User: The target is the TfoX N-terminal domain-containing protein from Yersinia enterocolitica.

Target sequence: MKKVSEHKIMQARCRFDFLGQITVRSQFGGYGLLANNIMFAVVSEGELYLRANDLVENLFRTRGMVNLVYAKRGLPVSLRYYWVDSALWEDDLALRHFAKQSYKGAKSEVLSKKVPGSFEGFTQS

Starting minibinder: NFMLRIIARILRRILRRIKRSDDRLDDYVQANKKSLTARDKRAARAGFRALDRQRLATSRQLNRVERALRQ

A model of the two together, with the target as the first chain:
Amino acid sequence: MKKVSEHKIMQARCRFDFLGQITVRSQFGGYGLLANNIMFAVVSEGELYLRANDLVENLFRTRGMVNLVYAKRGLPVSLRYYWVDSALWEDDLALRHFAKQSYKGAKSEVLSKKVPGSFEGFTQS
Amino acid sequence: NFMLRIIARILRRILRRIKRSDDRLDDYVQANKKSLTARDKRAARAGFRALDRQRLATSRQLNRVERALRQ
Repeated sequence: MKKVSEHKIMQARCRFDFLGQITVRSQFGGYGLLANNIMFAVVSEGELYLRANDLVENLFRTRGMVNLVYAKRGLPVSLRYYWVDSALWEDDLALRHFAKQSYKGAKSEVLSKKVPGSFEGFTQS
Repeated sequence: NFMLRIIARILRRILRRIKRSDDRLDDYVQANKKSLTARDKRAARAGFRALDRQRLATSRQLNRVERALRQ
């Protein structure tokens, strides 16, 4: 684990423990952040990204957040994880709201029994 | 132990009330974000800190009760 990712993870655990029990899962390319066993964020190379779904994605895009993209065999793959830049990180009232909406959206998907878009569903099997 | 199970239910109900209060404060902040003064924002932050203190204290109590129920 890179030291910069470890630092961000520790900060995020403190910032988001209002959501519930925070756990961390090491995954390919990063670290998943879970609240009450529901993944709502990832940390990759010291940067924090909030999970989005159909319910919250417009909120993130309206704020001007950009999503995580990676190359798979030369093709770009957009992930529904939106970058928390320094401005949002310093805006504590907005960050609390955005993290809460990310968690609620992720929890809603789990409860609806739809195919999980979670980090865990993305990497299971 | 019956009494410990009752105490655990009460503590979980308190945690749900704290979550609802957090949601109401957040809703207020978001509904009024363009009109909040700096004083209002300081008050909102203080409110969230108070809710966090209550949640942590209640969670510690619940963890003690749940450990006792496992013995």

Reply: Every structure and binding outcome here comes from prediction, not measurement.

User: Classify the effect of the binder substitutions D22E, A44L and R55K on binding as increased, decreased or unchanged.

Reply: Greatly decreased, the predictions say. Originally, D22 forms salt bridges with the target's R96 and K100, A44 grazes its L93, and R55 engages its D17 and F18. The variant cannot be placed reliably, so its contacts are unknown and no single substitution takes the blame. The starting design remains the baseline.

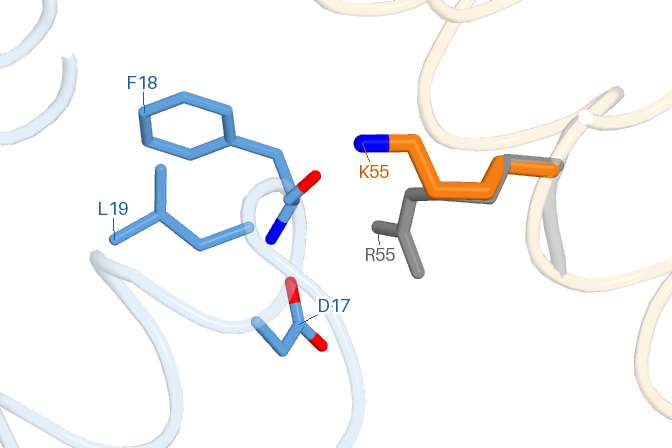
R55K overlaid on the earlier pose near target D17, F18 and L19, with the old side chain gray, the new one orange and target residues blue. In every panel, a dashed line is a polar contact in that particular model; only those that persist from model to model count as bonds in the text.

User: After L56R, how well does this binder bind?

Reply: Better than before, as modelled. L56 hardly reaches target D17, whereas arginine forms a salt bridge with it and a hydrogen bond to the backbone of target C14. Elsewhere, binder K19 no longer sits near the like-charged target K104. These gains appear to outweigh the salt bridges lost from binder D23 and R45 to target K104 and D92. L56R enters the baseline.

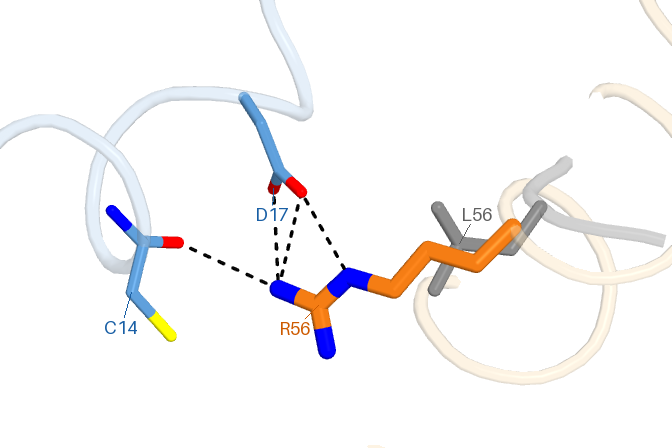
L56R beside target C14 and D17.

User: What would you expect R17A, Q54M and N63D to do to binding strength, if anything?

Reply: They are predicted to strengthen it. None of these binder positions touches the target steadily, before or after, so the contacts do not explain the gain or show which substitution matters. All three join L56R in the baseline.

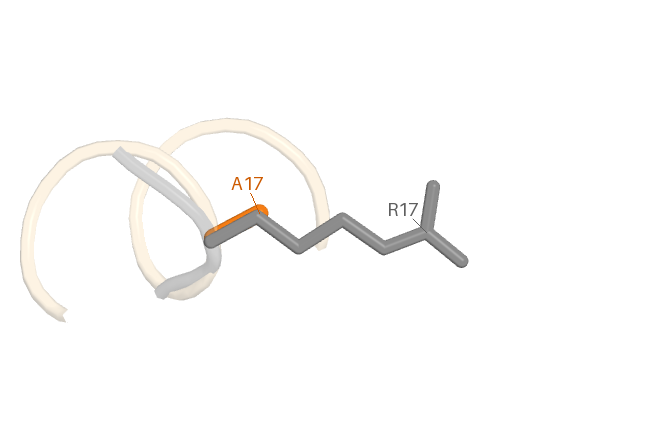
R17A, with no target residue close enough to draw.

User: Choose one label for R45W, F48W and D52E together: beneficial, detrimental or neutral.

Reply: Strongly detrimental, by prediction. Both tryptophans keep their predecessors' contact with target L93, and W45 also reaches target D92 and R96. E52 retains the salt bridge to target R96 but now lies against the target's F18 and near its negatively charged D17. Binder A44, R55 and R56 lose contacts with target L93, F18 and C14, respectively. Crowding and charge repulsion may both contribute, and the baseline stands.

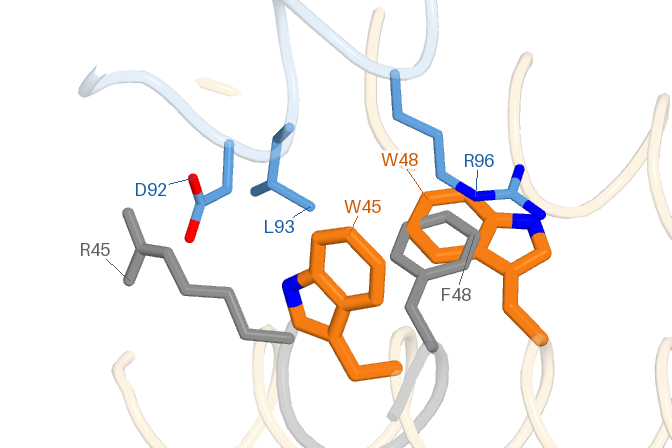
R45W and F48W with target D92, L93 and R96.

User: Is binding increased, decreased or unchanged by K41V?

Reply: Essentially unchanged in the prediction. Valine rests against target L93 as lysine does, suggesting that this contact uses the side chain's hydrocarbon rather than its charge. The baseline keeps K41.

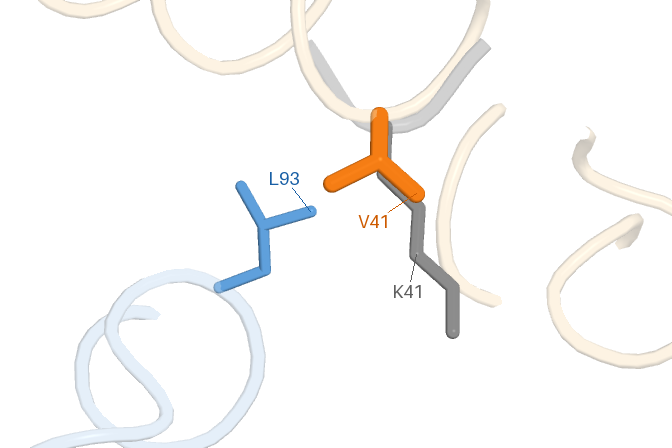
K41V next to target L93.

User: How well does the binder do with K41R instead?

Reply: It is expected to bind about as well as before. Arginine also leans on target L93, which fits a tolerant position. Binder R45 gains contact with target D92, while binder D52 sits near the like-charged target D17. The substitution is not kept.

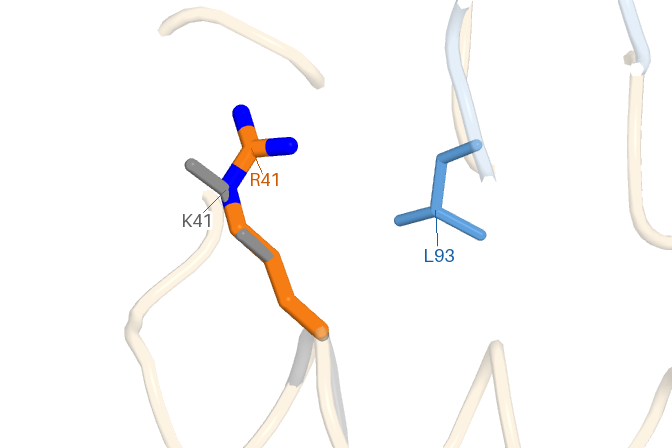
K41R next to target L93.

User: What should K41L, D52Q and R56Q do to the strength of binding?

Reply: Weaken it greatly, according to the predictions. L41 only brushes target L93. Q52 trades the salt bridge with target R96 for a hydrogen bond to target D17. Q56 gives up the arginine's bonds to target C14 and D17, and binder R55 loses its own salt bridge to D17. The lost charge pairs are a plausible cause, though this round isolates none of them. The baseline stays.

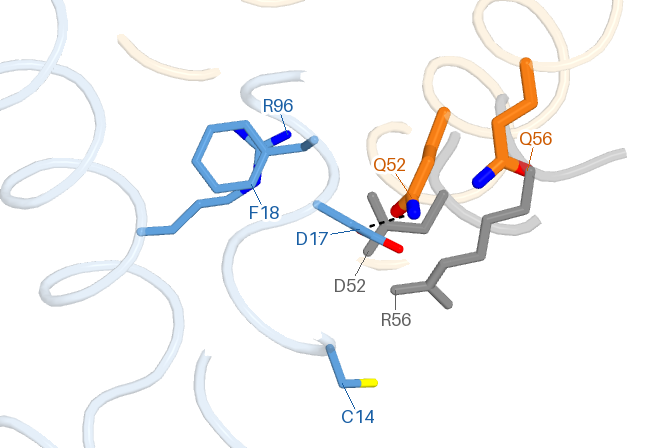
D52Q and R56Q among target C14, D17, F18 and R96.

User: Is the combination of D26E, F48L and D52S beneficial, detrimental or neutral?

Reply: Severely detrimental, as computed. In the baseline, D26 bonds to the target's H97 and K100, F48 lies against its L93 and R96, and D52 pairs with that same arginine. No dependable arrangement emerges for the variant, so there are no new contacts to compare. None of these substitutions carries forward.

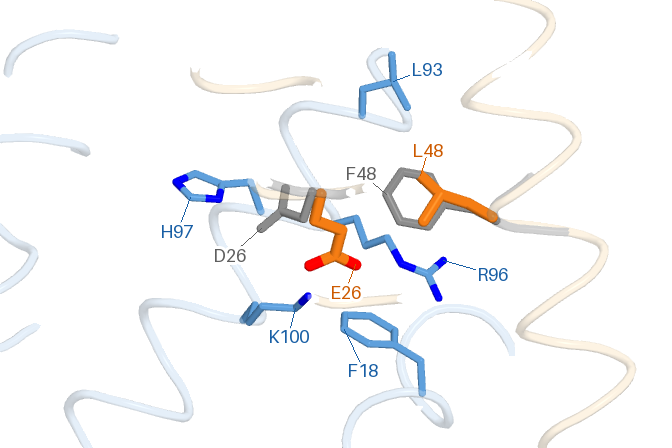
D26E and F48L overlaid on the earlier pose, with target F18, L93, R96, H97 and K100.

User: Classify binding after V29A, K41R and R55E: increased, decreased or unchanged.

Reply: Predicted binding is sharply decreased. Baseline V29 and K41 touch target L93, and R55 pairs with target D17, but the variant's placement is uncertain. Since K41R alone is neutral, suspicion falls on the others: alanine offers less nonpolar surface, and glutamate could repel target D17. The baseline is retained.

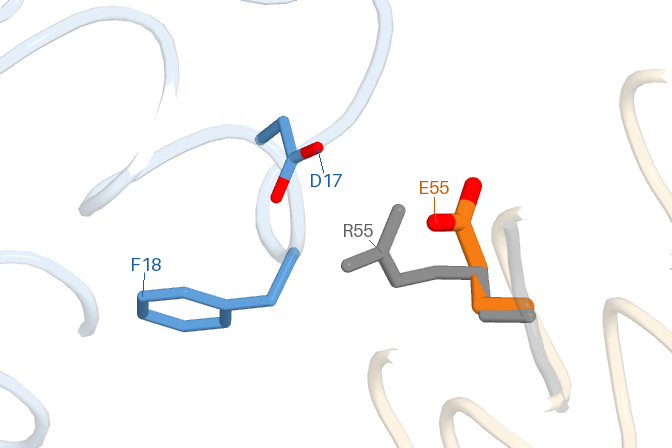
R55E overlaid on the earlier pose beside target D17 and F18.

User: After F48A alone, how well does it bind?

Reply: Far less well, the modelling indicates. The phenylalanine ring nestles against target L93 and R96, while alanine makes no lasting contact and the binder adopts a different pose. That suggests the ring helps fix how the binder sits on the target. F48 stays.

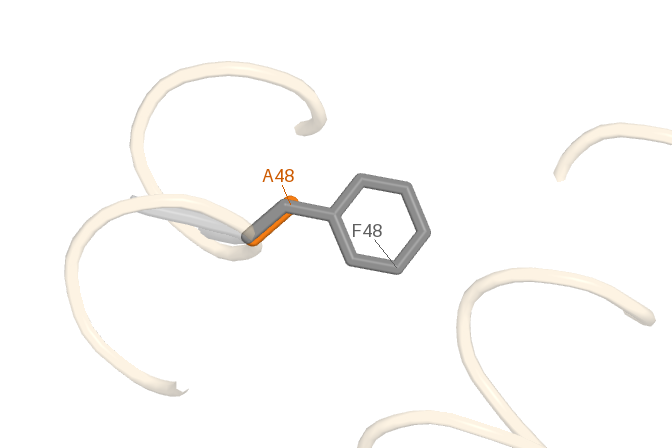
F48A with the old binder laid onto the new pose and no target residue near enough to draw.

User: What, if anything, would you expect from D26E by itself?

Reply: A large predicted weakening. Glutamate still touches and hydrogen-bonds to target H97, but the salt bridge to target K100 disappears, as does binder V29's contact with target L93. The charge is the same, so the extra methylene probably upsets a spacing that suits aspartate. D26 stays.

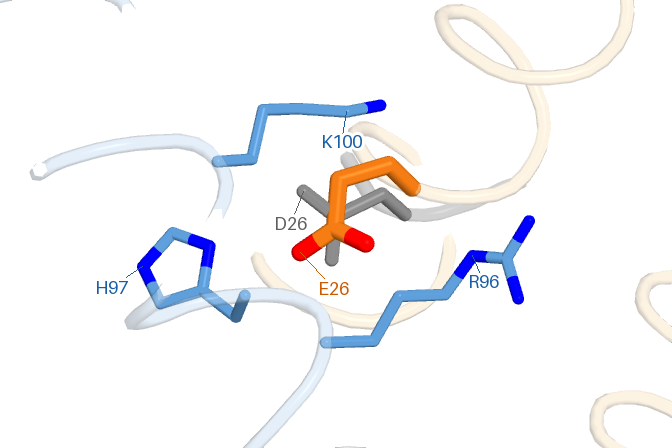
D26E with target R96, H97 and K100.

User: Pick a label for D26N, K41R and R55Y: beneficial, detrimental or neutral.

Reply: Highly detrimental in the predictions. Asparagine removes the charge that D26 offers target K100, and tyrosine removes the one R55 offers target D17. Either could matter, given that K41R is tolerated alone, but the variant has no trustworthy bound structure to check this against. The baseline is unchanged.

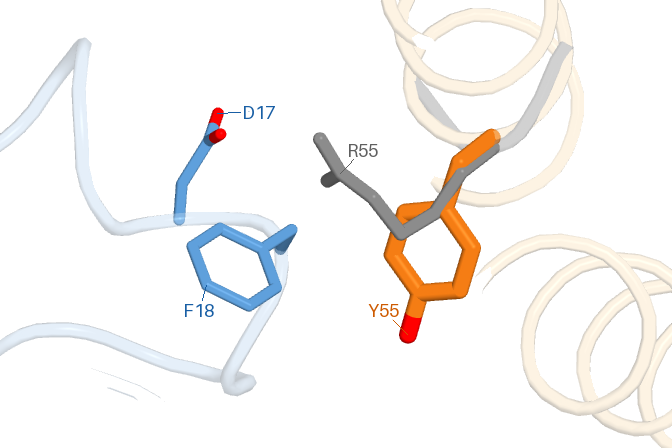
R55Y overlaid on the earlier pose near target D17 and F18.

User: Does Q30F leave binding increased, decreased or unchanged?

Reply: About unchanged, as modelled. Phenylalanine keeps glutamine's contact with target H97 and also reaches target L59. Binder D22 and D26 engage target K100 more fully, while binder A44 loses touch with target L93. The added contacts bring no clear advantage, so Q30 remains.

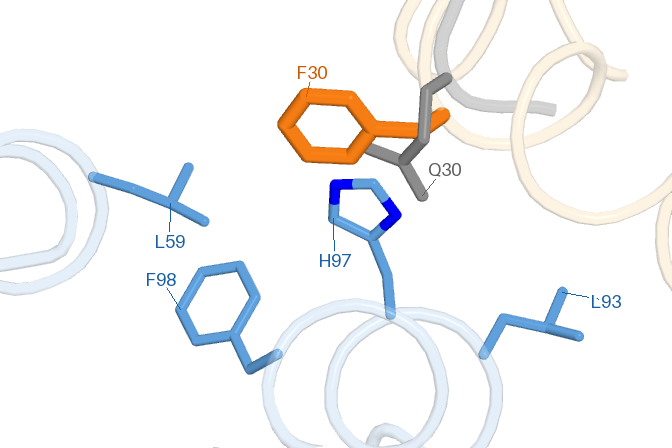
Q30F among target L59, L93, H97 and F98.

User: And how well does it bind after Q30I?

Reply: About as well as the baseline, by prediction. Isoleucine sits against target H97 just as glutamine does. With amide, aromatic and branched side chains faring alike, this position seems permissive. Q30I is not adopted.

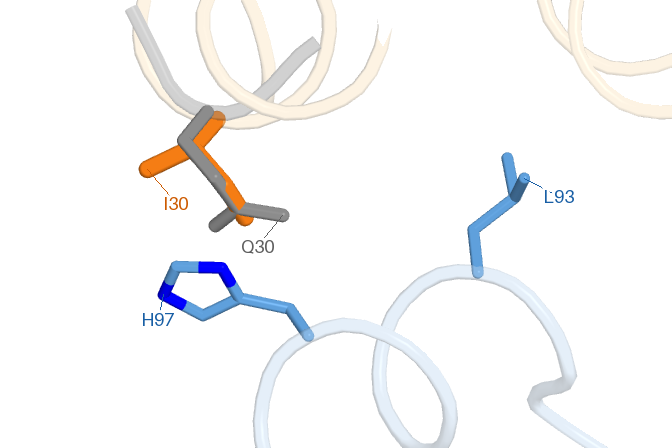
Q30I beside target L93 and H97.

User: What would D23E do to binding strength?

Reply: It is expected to weaken it. D23 forms a salt bridge with target K100, which E23 scarcely touches. As at binder position 26, the longer side chain probably puts the same charge in a less useful place. The baseline keeps D23.

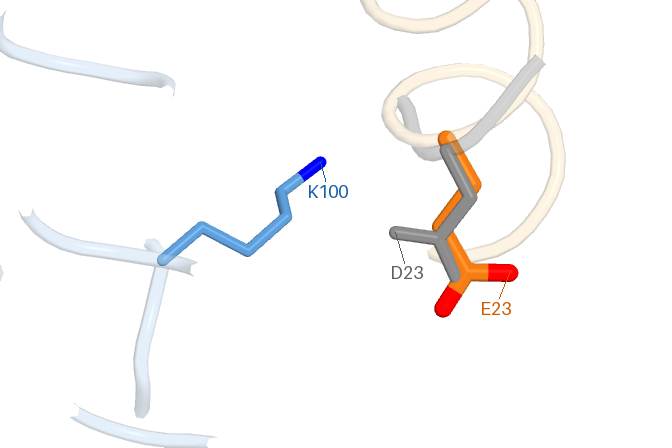
D23E near target K100.

User: Would you call Q61A beneficial, detrimental or neutral?

Reply: Neutral, as computed. Neither glutamine nor alanine has a persistent target contact here, so trimming the side chain presumably costs the interface little. Q61 is retained.

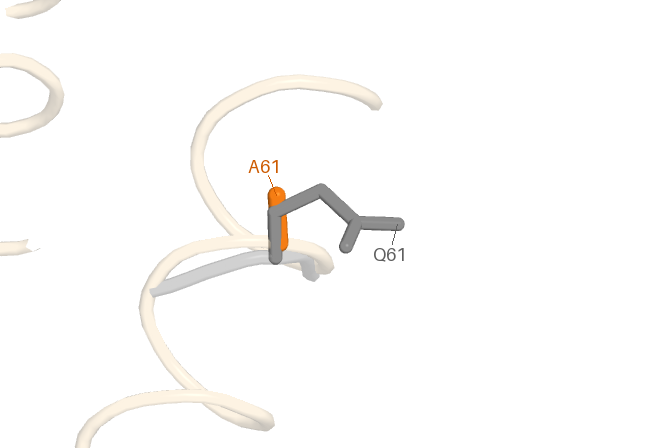
Q61A, with no target residue close enough to show.

User: Classify the effect of D52W on binding as increased, decreased or unchanged.

Reply: Decreased, by a large predicted margin. Tryptophan lies against target D17 and F18 and hydrogen-bonds to D17, but the aspartate's salt bridge to target R96 is gone. Binder R55 also loses its salt bridge to target D17. The ring's new contacts seem a poor exchange for those charge pairs, so D52 stays.

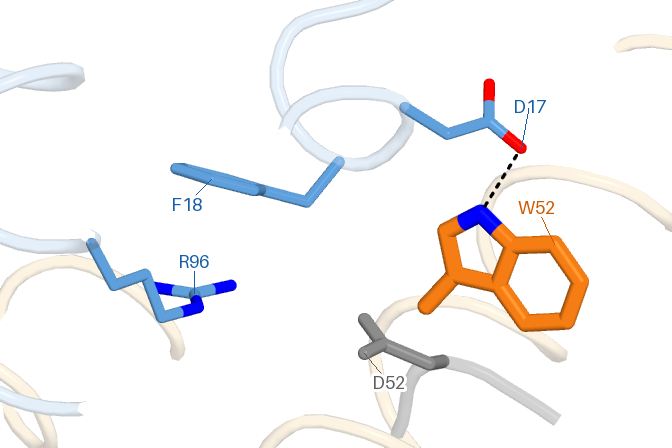
D52W with target D17, F18 and R96.

User: Which design is best overall?

Reply: The baseline from the third round, carrying R17A, Q54M, L56R and N63D. It is predicted to bind far better than the starting design, and its interface is modelled with confidence.

Final sequence: NFMLRIIARILRRILRAIKRSDDRLDDYVQANKKSLTARDKRAARAGFRALDRMRRATSRQLDRVERALRQ

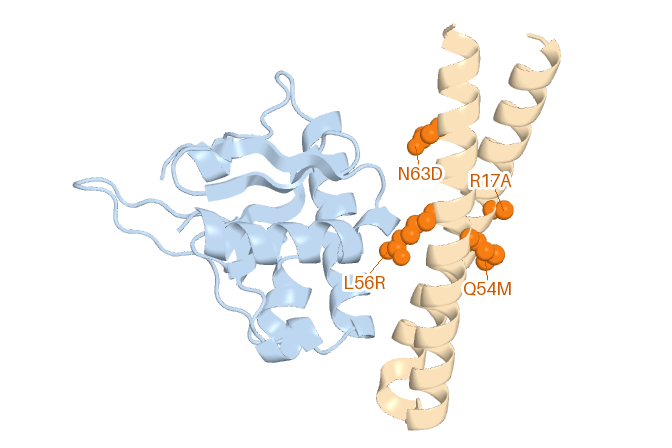
The final complex, with the target pale blue, the binder pale orange and the side chains that differ from the start as orange spheres.

User: What does this target want from a binder?

Reply: The predictions favor matched charges around a nonpolar contact. On the binder's first helix, D22, D23 and D26 pair with target K100, with D22 also reaching target R96 and D26 bonding to target H97. On the second, D52 pairs with target R96, while R55 and R56 engage target D17 and nearby backbone. Binder V29, K41, A44, R45 and F48 gather around target L93, where the large F48 ring appears especially important.

Binder positions 30, 41 and 61 tolerate the single substitutions tried, and R17A, Q54M and N63D help as a group for reasons the contacts do not reveal. The predictions disfavor lengthening D23 or D26 to glutamate, shrinking F48 to alanine and putting tryptophan at position 52. Every variant that replaces D22, D52 or R55 fares much worse, although D22 and R55 are never changed alone. Preserving the charge and reach of these side chains looks more useful than adding bulk.